Mutational analysis of a minibinder against a Campylobacter excinuclease ATPase subunit

An arginine on a strand, with a second arginine immediately beside it, marked the site addressed on the Campylobacter excinuclease ATPase subunit. A 94-residue minibinder directed at this site was mutated stepwise, and each mutant was compared with the parent, the best design at that point. All structures and binding effects described here were computed rather than measured.

Target sequence: MKRILAVLLLICSFSAAKDEFYEHDIASALESKFAKKYLLKDISLQFSKQTDEELEPVKSQRRSNKYRAVEEDSFGDAVKDPRENNYKESCEYVFVKVLVDLQTAAKNAGKNSVVNIQGNFKDKLLDSKDKFQCVVGNMATAVALKANLK

Starting binder sequence: MKKESYEELKKKAKKLNLSNFENEDDLIEDLVNKIYFAFEEKESEEEIEKVYKKIKKVESIKELLYLLVWFVEEQEPTDLDLDKVIELVEKFAQ

The predicted pose of the binder on its target:
Amino acid sequence: MKRILAVLLLICSFSAAKDEFYEHDIASALESKFAKKYLLKDISLQFSKQTDEELEPVKSQRRSNKYRAVEEDSFGDAVKDPRENNYKESCEYVFVKVLVDLQTAAKNAGKNSVVNIQGNFKDKLLDSKDKFQCVVGNMATAVALKANLK
Amino acid sequence: MKKESYEELKKKAKKLNLSNFENEDDLIEDLVNKIYFAFEEKESEEEIEKVYKKIKKVESIKELLYLLVWFVEEQEPTDLDLDKVIELVEKFAQ
């Protein structure tokens, strides 16, 4: 019994930081500076599952450490703290980069659109027209999507 | 690297579904992203972050693209180790 308690305490110590799951607005991400910079203009995006048509599947996932740092002025006061809005900026960045991966696959396959876009982090489905899931860990922000090429 | 021109590397990158490979920061991010997912269950995030810091020292877009294309083409998911990745990155870092 005492050895079992010691093992449990060690396990708790190793899991001191856990991933945090957030949902952010797709519309905000599509209007972001990242969308303007990175999205392909000739490949359309359609969110949520709309058809059971047999279409070529595609998936992509990314992690990034960008847009996660607290920014401070010369006095050490925070002027930007990503934690205050659930890492919205880093989440939107990673989401857009994953969308570009899907669009690039569509373009290279001679397709015009990425359809049925759904969240798929560790095979956990998120089917939404309005929200995407973003996962924030100690070191990185992650998004995983699956879709079909049409 | 001497085997392939920059234009040949770009052609390969397009066939591998890579995008934004003409920008240094995007190449670094893409390369680190590929490494992260290949090693996330084998290596700590701290060890992968050390590799990221070494990659940032590669100042040539051609060398970064070579590394990215090499990593995507050469790896079988189970056979590549991080020490081989570090060795090649250090060859191009300064």

In the starting model, the binder's second helix lay across these arginines, target R62 and R63, with acidic side chains also reaching target K66 and K97. The binder's first helix and the following loop met target T104 and N108, while its third helix touched target M139.

The first mutant combined F21I, E45D and T78G. Binder E45, in the third helix, formed a salt bridge with target R63 and rested against M139; the other two residues lay in loops without lasting target contacts. Predicted affinity went down. No reliable pose emerged, and the loss could not be assigned to any one mutation.

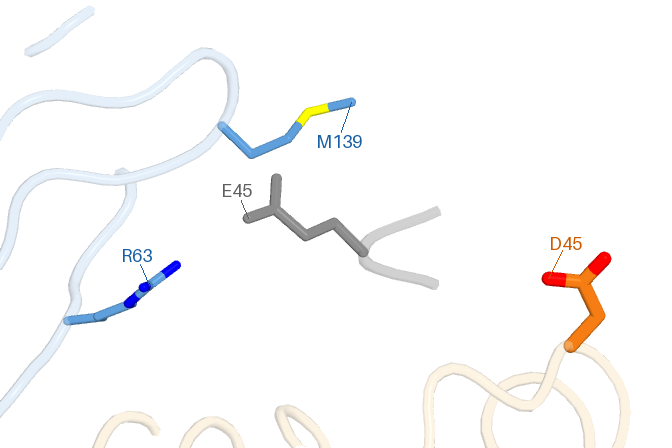
E45D, overlaid on the parent's pose, with the old side chain gray, the new one orange and target R63 and M139 blue. Dashes in these pictures mark polar contacts in a single prediction; the discussion ignores those that don't recur across predictions.

E45D was then made alone, shortening the side chain that reached target R63 by one methylene. The calculation suggested that it disfavored complex formation. D45 still touched target M139 but lost the salt bridge, and binder D26 lost a hydrogen bond to target Y38. In this parent, aspartate was probably too short to reach the arginine.

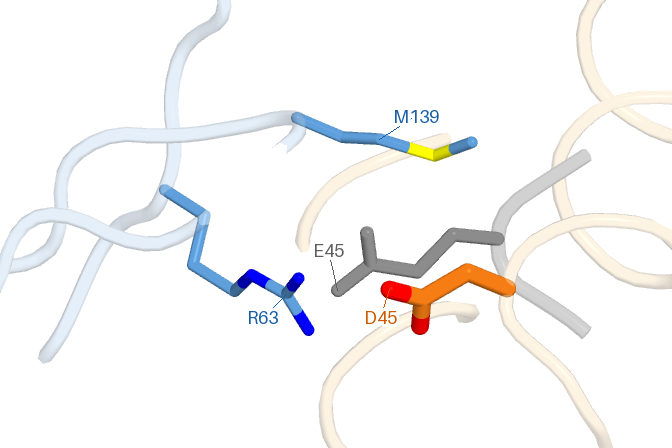
E45D beside target R63 and M139.

The next mutant carried N23S, D30N and V58I. Binder D30, in the second helix, formed a salt bridge with target R62, whereas loop residues N23 and V58 had no persistent target partner. In a word, the prediction was neutral, and the parent was retained. N30 hydrogen-bonded to R62, binder S19 gained a hydrogen bond to target D101, and the bond to target Y38 was lost. A charge at position 30 therefore appeared dispensable.

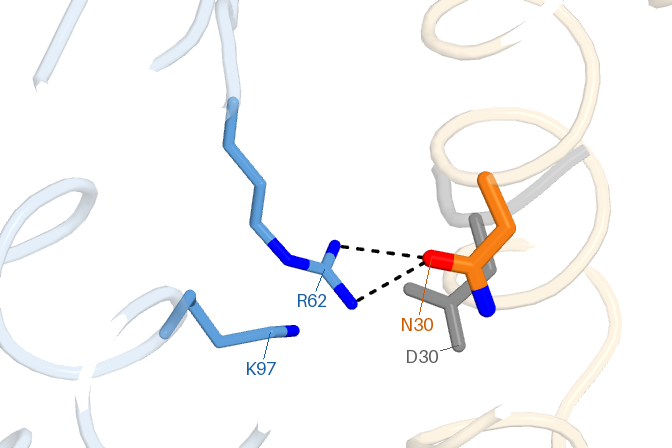
D30N with target R62 and K97.

N33S shortened a second-helix residue that lay against target R62 and hydrogen-bonded to the backbone of R63. It was flagged for a large predicted gain in affinity and became the parent. Serine kept the backbone bond. Although the bond to target Y38 disappeared, binder S19 now bonded to R62, and binder K14 and N17 settled against target N108 and A105, respectively. The smaller side chain may have let the binder seat more closely.

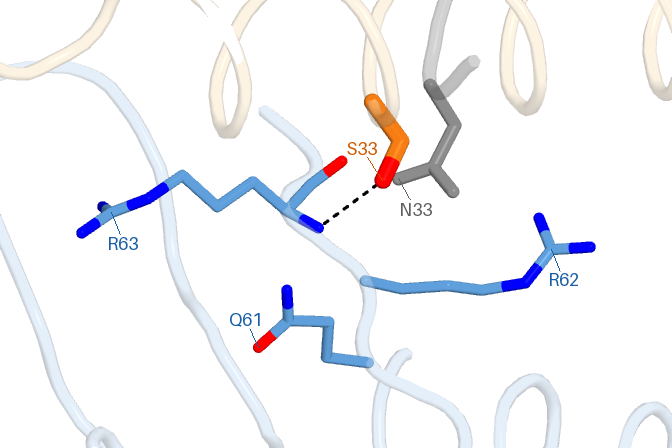
N33S beside target Q61, R62 and R63.

F37N replaced a second-helix aromatic ring, which covered target Q61, R62 and R63, with a small amide. The computed binding call was a large loss. The mutant could not be placed with confidence. The ring had probably supplied nonpolar surface against the aliphatic stems of these long side chains, which asparagine could not match.

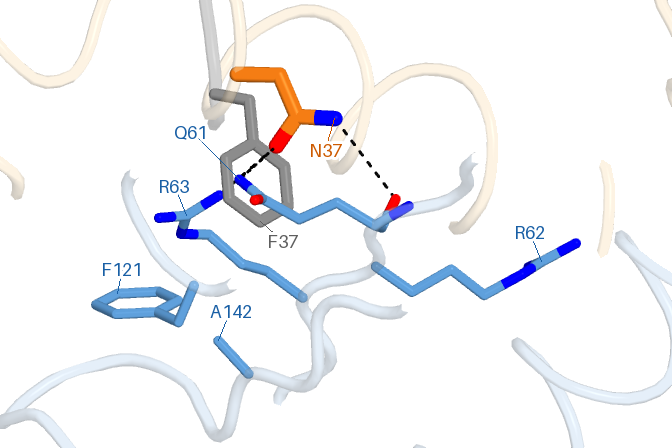
F37N with target Q61, R62, R63, F121 and A142.

D30Q, E45D and P77K were introduced together. Binder D30 paired with target R62, E45 now touched target N138 and M139 and bonded to the latter's backbone, and P77, in the fourth helix, had no regular target contact. Engineered into the parent, the mutations were predicted to tighten binding, and all were carried forward alongside N33S. Q30 lay against R62, D45 touched M139, and binder D26 gained a salt bridge to R62, while binder E29 stopped packing against target K66. No single mutation could be credited, but E45D may have been tolerable here because position 45 no longer had a bridge to R63 to lose.

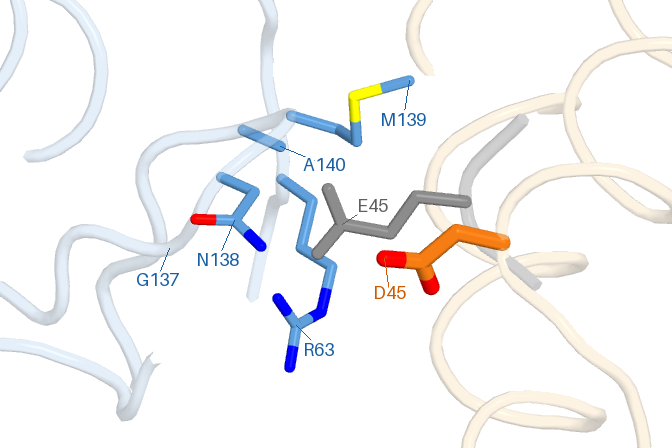
E45D with target R63 and residues G137 to A140.

D26T, E29D and E40A altered three acids of the second helix. Binder D26 formed salt bridges with target R62 and K97, E29 with target R62 and K66, and E40 with target R63 and K122. Predicted affinity fell sharply, and no dependable pose was found. Removing two charges and shortening the third acid plausibly spoiled the match to this basic surface, although the individual effects were not separated.

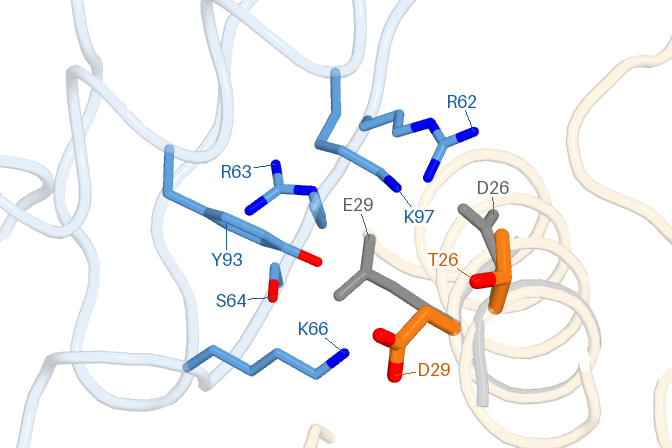
E29D and D26T, overlaid on the parent's pose, near target R62, S64, K66, Y93 and K97.

Another mutant combined N17H, S33Y and F37R. Binder loop residue N17 touched target A105 and bonded to N108, S33 sat against target R62 and R63, and F37 covered target Q61 to R63 and now F121. The set was predicted to disfavor complex formation strongly. Its pose was uncertain, but tyrosine may have crowded the strand, and arginine would have brought positive charge close to the target's own arginines.

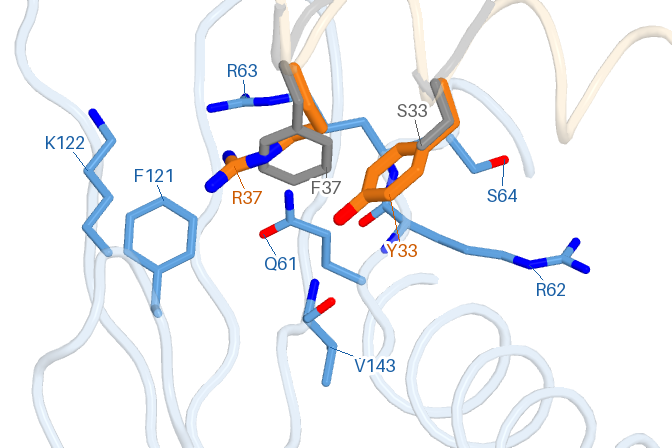
S33Y and F37R, overlaid on the parent's pose, near target Q61, R62, R63 and F121.

E29Q removed the charge from a binder residue that, besides bridging target R62 and K66, hydrogen-bonded to and lay against target S64 and Y93. The predicted effect was best summed up as neutral, and the parent stood. Q29 kept the bond to S64 and rested on K66, without the salt bridges or the Y93 contacts. Length and hydrogen bonding thus seemed to matter more here than charge.

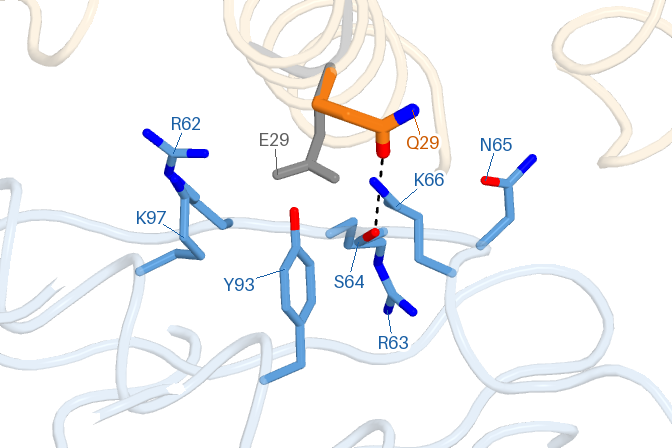
E29Q among target R62, S64, K66 and Y93.

E29Y placed an aromatic ring at the same position, amid target R62, S64, K66 and Y93. The calculation flagged a large loss of affinity and gave no trustworthy pose. Since glutamine had been tolerated, the bulk and rigidity of tyrosine were likelier causes than the missing charge.

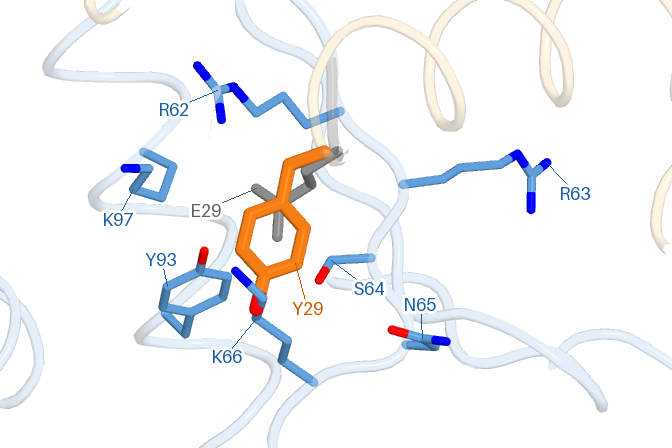
E29Y, overlaid on the parent's pose, among target R62, S64, K66 and Y93.

K14E reversed the charge of a first-helix residue that leaned on target N108 and made a backbone hydrogen bond with it. The modelled binding call was a large loss. The hydrogen bond survived but the packing did not; further away, binder S33 no longer packed against target R63, and binder E40 lost its bridge to target K122. The binder may have shifted as a whole, though the local change hardly explained an effect this large.

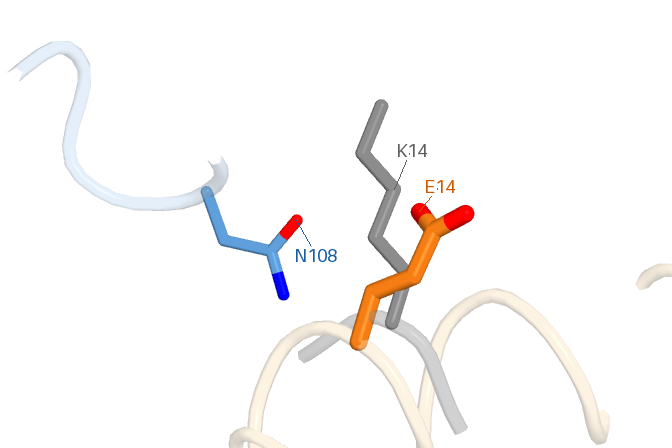
K14E beside target N108.

E29H, F37Y and E40M changed the binder glutamate at target S64, the ring over target Q61 to R63, and the glutamate bridging target R63 and K122. Built into the parent, they were predicted to loosen binding greatly. No clear pose was obtained. A ring at position 29, an added hydroxyl at 37 and a lost charge at 40 could each have contributed.

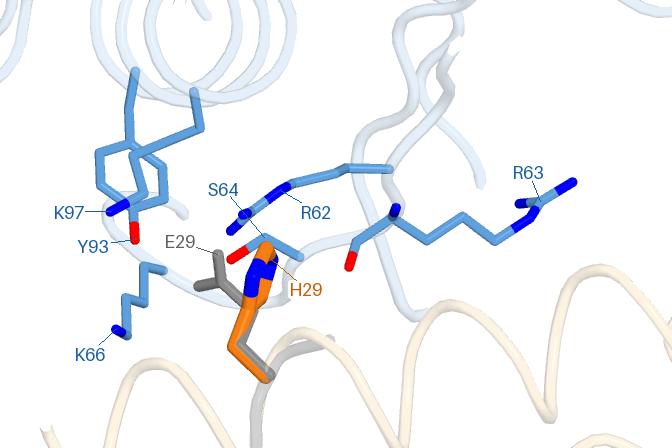
E29H, overlaid on the parent's pose, near target R62, S64, K66 and Y93.

L18R, E29N and F37Y again altered binder E29 and F37 along the target strand, together with a loop leucine that only grazed target T104. Predicted affinity dropped steeply, and the binding geometry was left unresolved. Asparagine may have lacked the reach of glutamine, but neither accompanying mutation was tested alone.

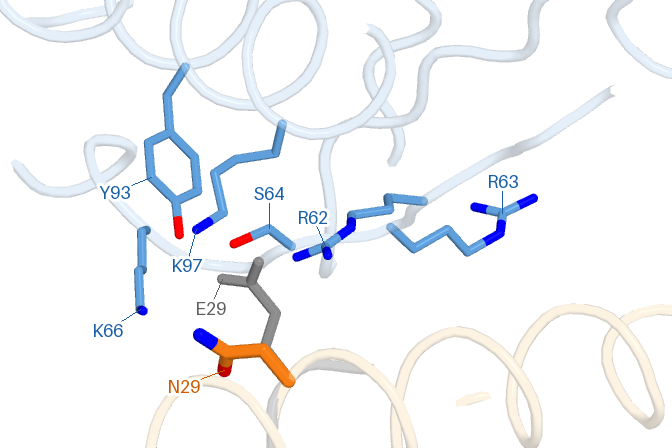
E29N, overlaid on the parent's pose, near target R62, S64, K66 and Y93.

D26K put a lysine in place of the binder aspartate that paired with target R62 and K97. By the calculation, it strongly disfavored complex formation. No credible pose remained, most likely because attraction to these basic residues had turned into repulsion.

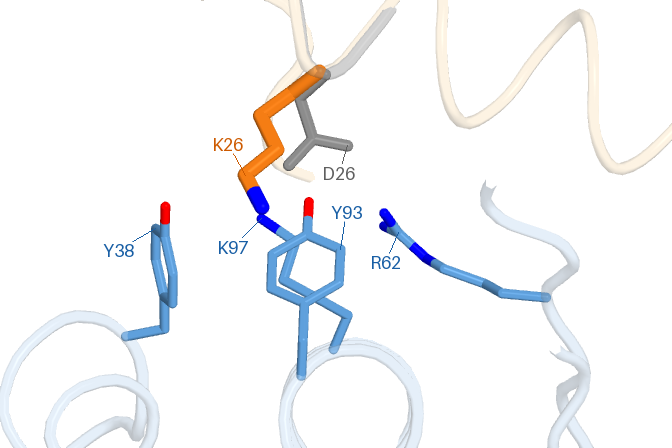
D26K, overlaid on the parent's pose, with target Y38, R62, Y93 and K97.

F37I exchanged the ring lying on target Q61, R62, R63 and F121 for a branched aliphatic side chain. The one-word prediction was neutral, and the parent was kept. I37 retained contact with Q61 and R63, while binder Y36 gained contact with target M139. Set beside F37N, this suggested that the position needed hydrophobicity more than aromaticity.

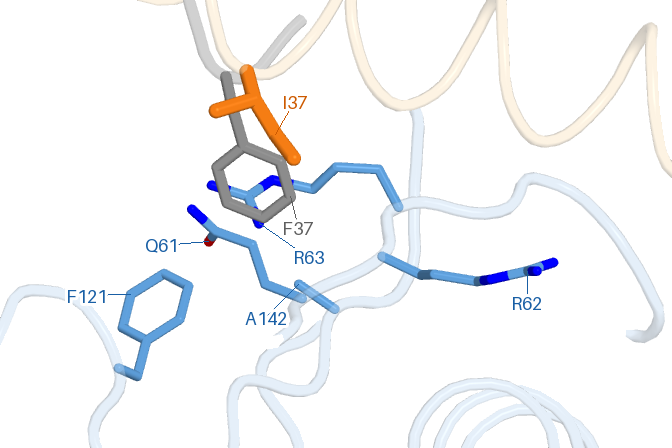
F37I with target Q61, R62, R63, F121 and A142.

The best design overall carried D30Q, N33S, E45D and P77K. It was predicted to bind far better than the starting design, and its interface was modelled with confidence.

Final binder sequence: MKKESYEELKKKAKKLNLSNFENEDDLIEQLVSKIYFAFEEKESDEEIEKVYKKIKKVESIKELLYLLVWFVEEQEKTDLDLDKVIELVEKFAQ

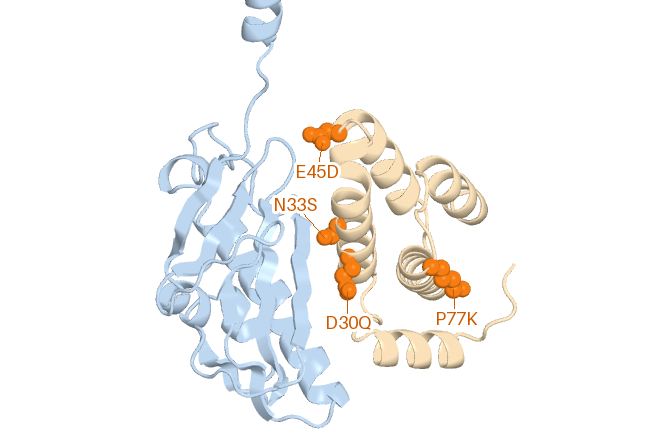
The final complex, with the target pale blue, the binder pale orange and the side chains that differ from the start as orange spheres.

Taken together, the predictions favored an acidic helix laid across target R62 and R63 and the surrounding lysines. On the binder, they favored aspartate at position 26, a long polar side chain such as glutamate or glutamine at 29, a small hydrogen-bonding serine at 33, and a hydrophobic phenylalanine or isoleucine at 37. Lysine was preferred to glutamate at 14, beside target N108. Binder E40 bridged target R63 and K122 but was never mutated alone, position 30 accepted neutral amides, and the effect of shortening E45 seemed to depend on context. The clearest changes to avoid were charge reversal at 14 or 26, a bulky ring at 29 and a small polar residue at 37; shorter side chains at 29 and bulk at 33 were also suspect, though only on the evidence of combined mutants.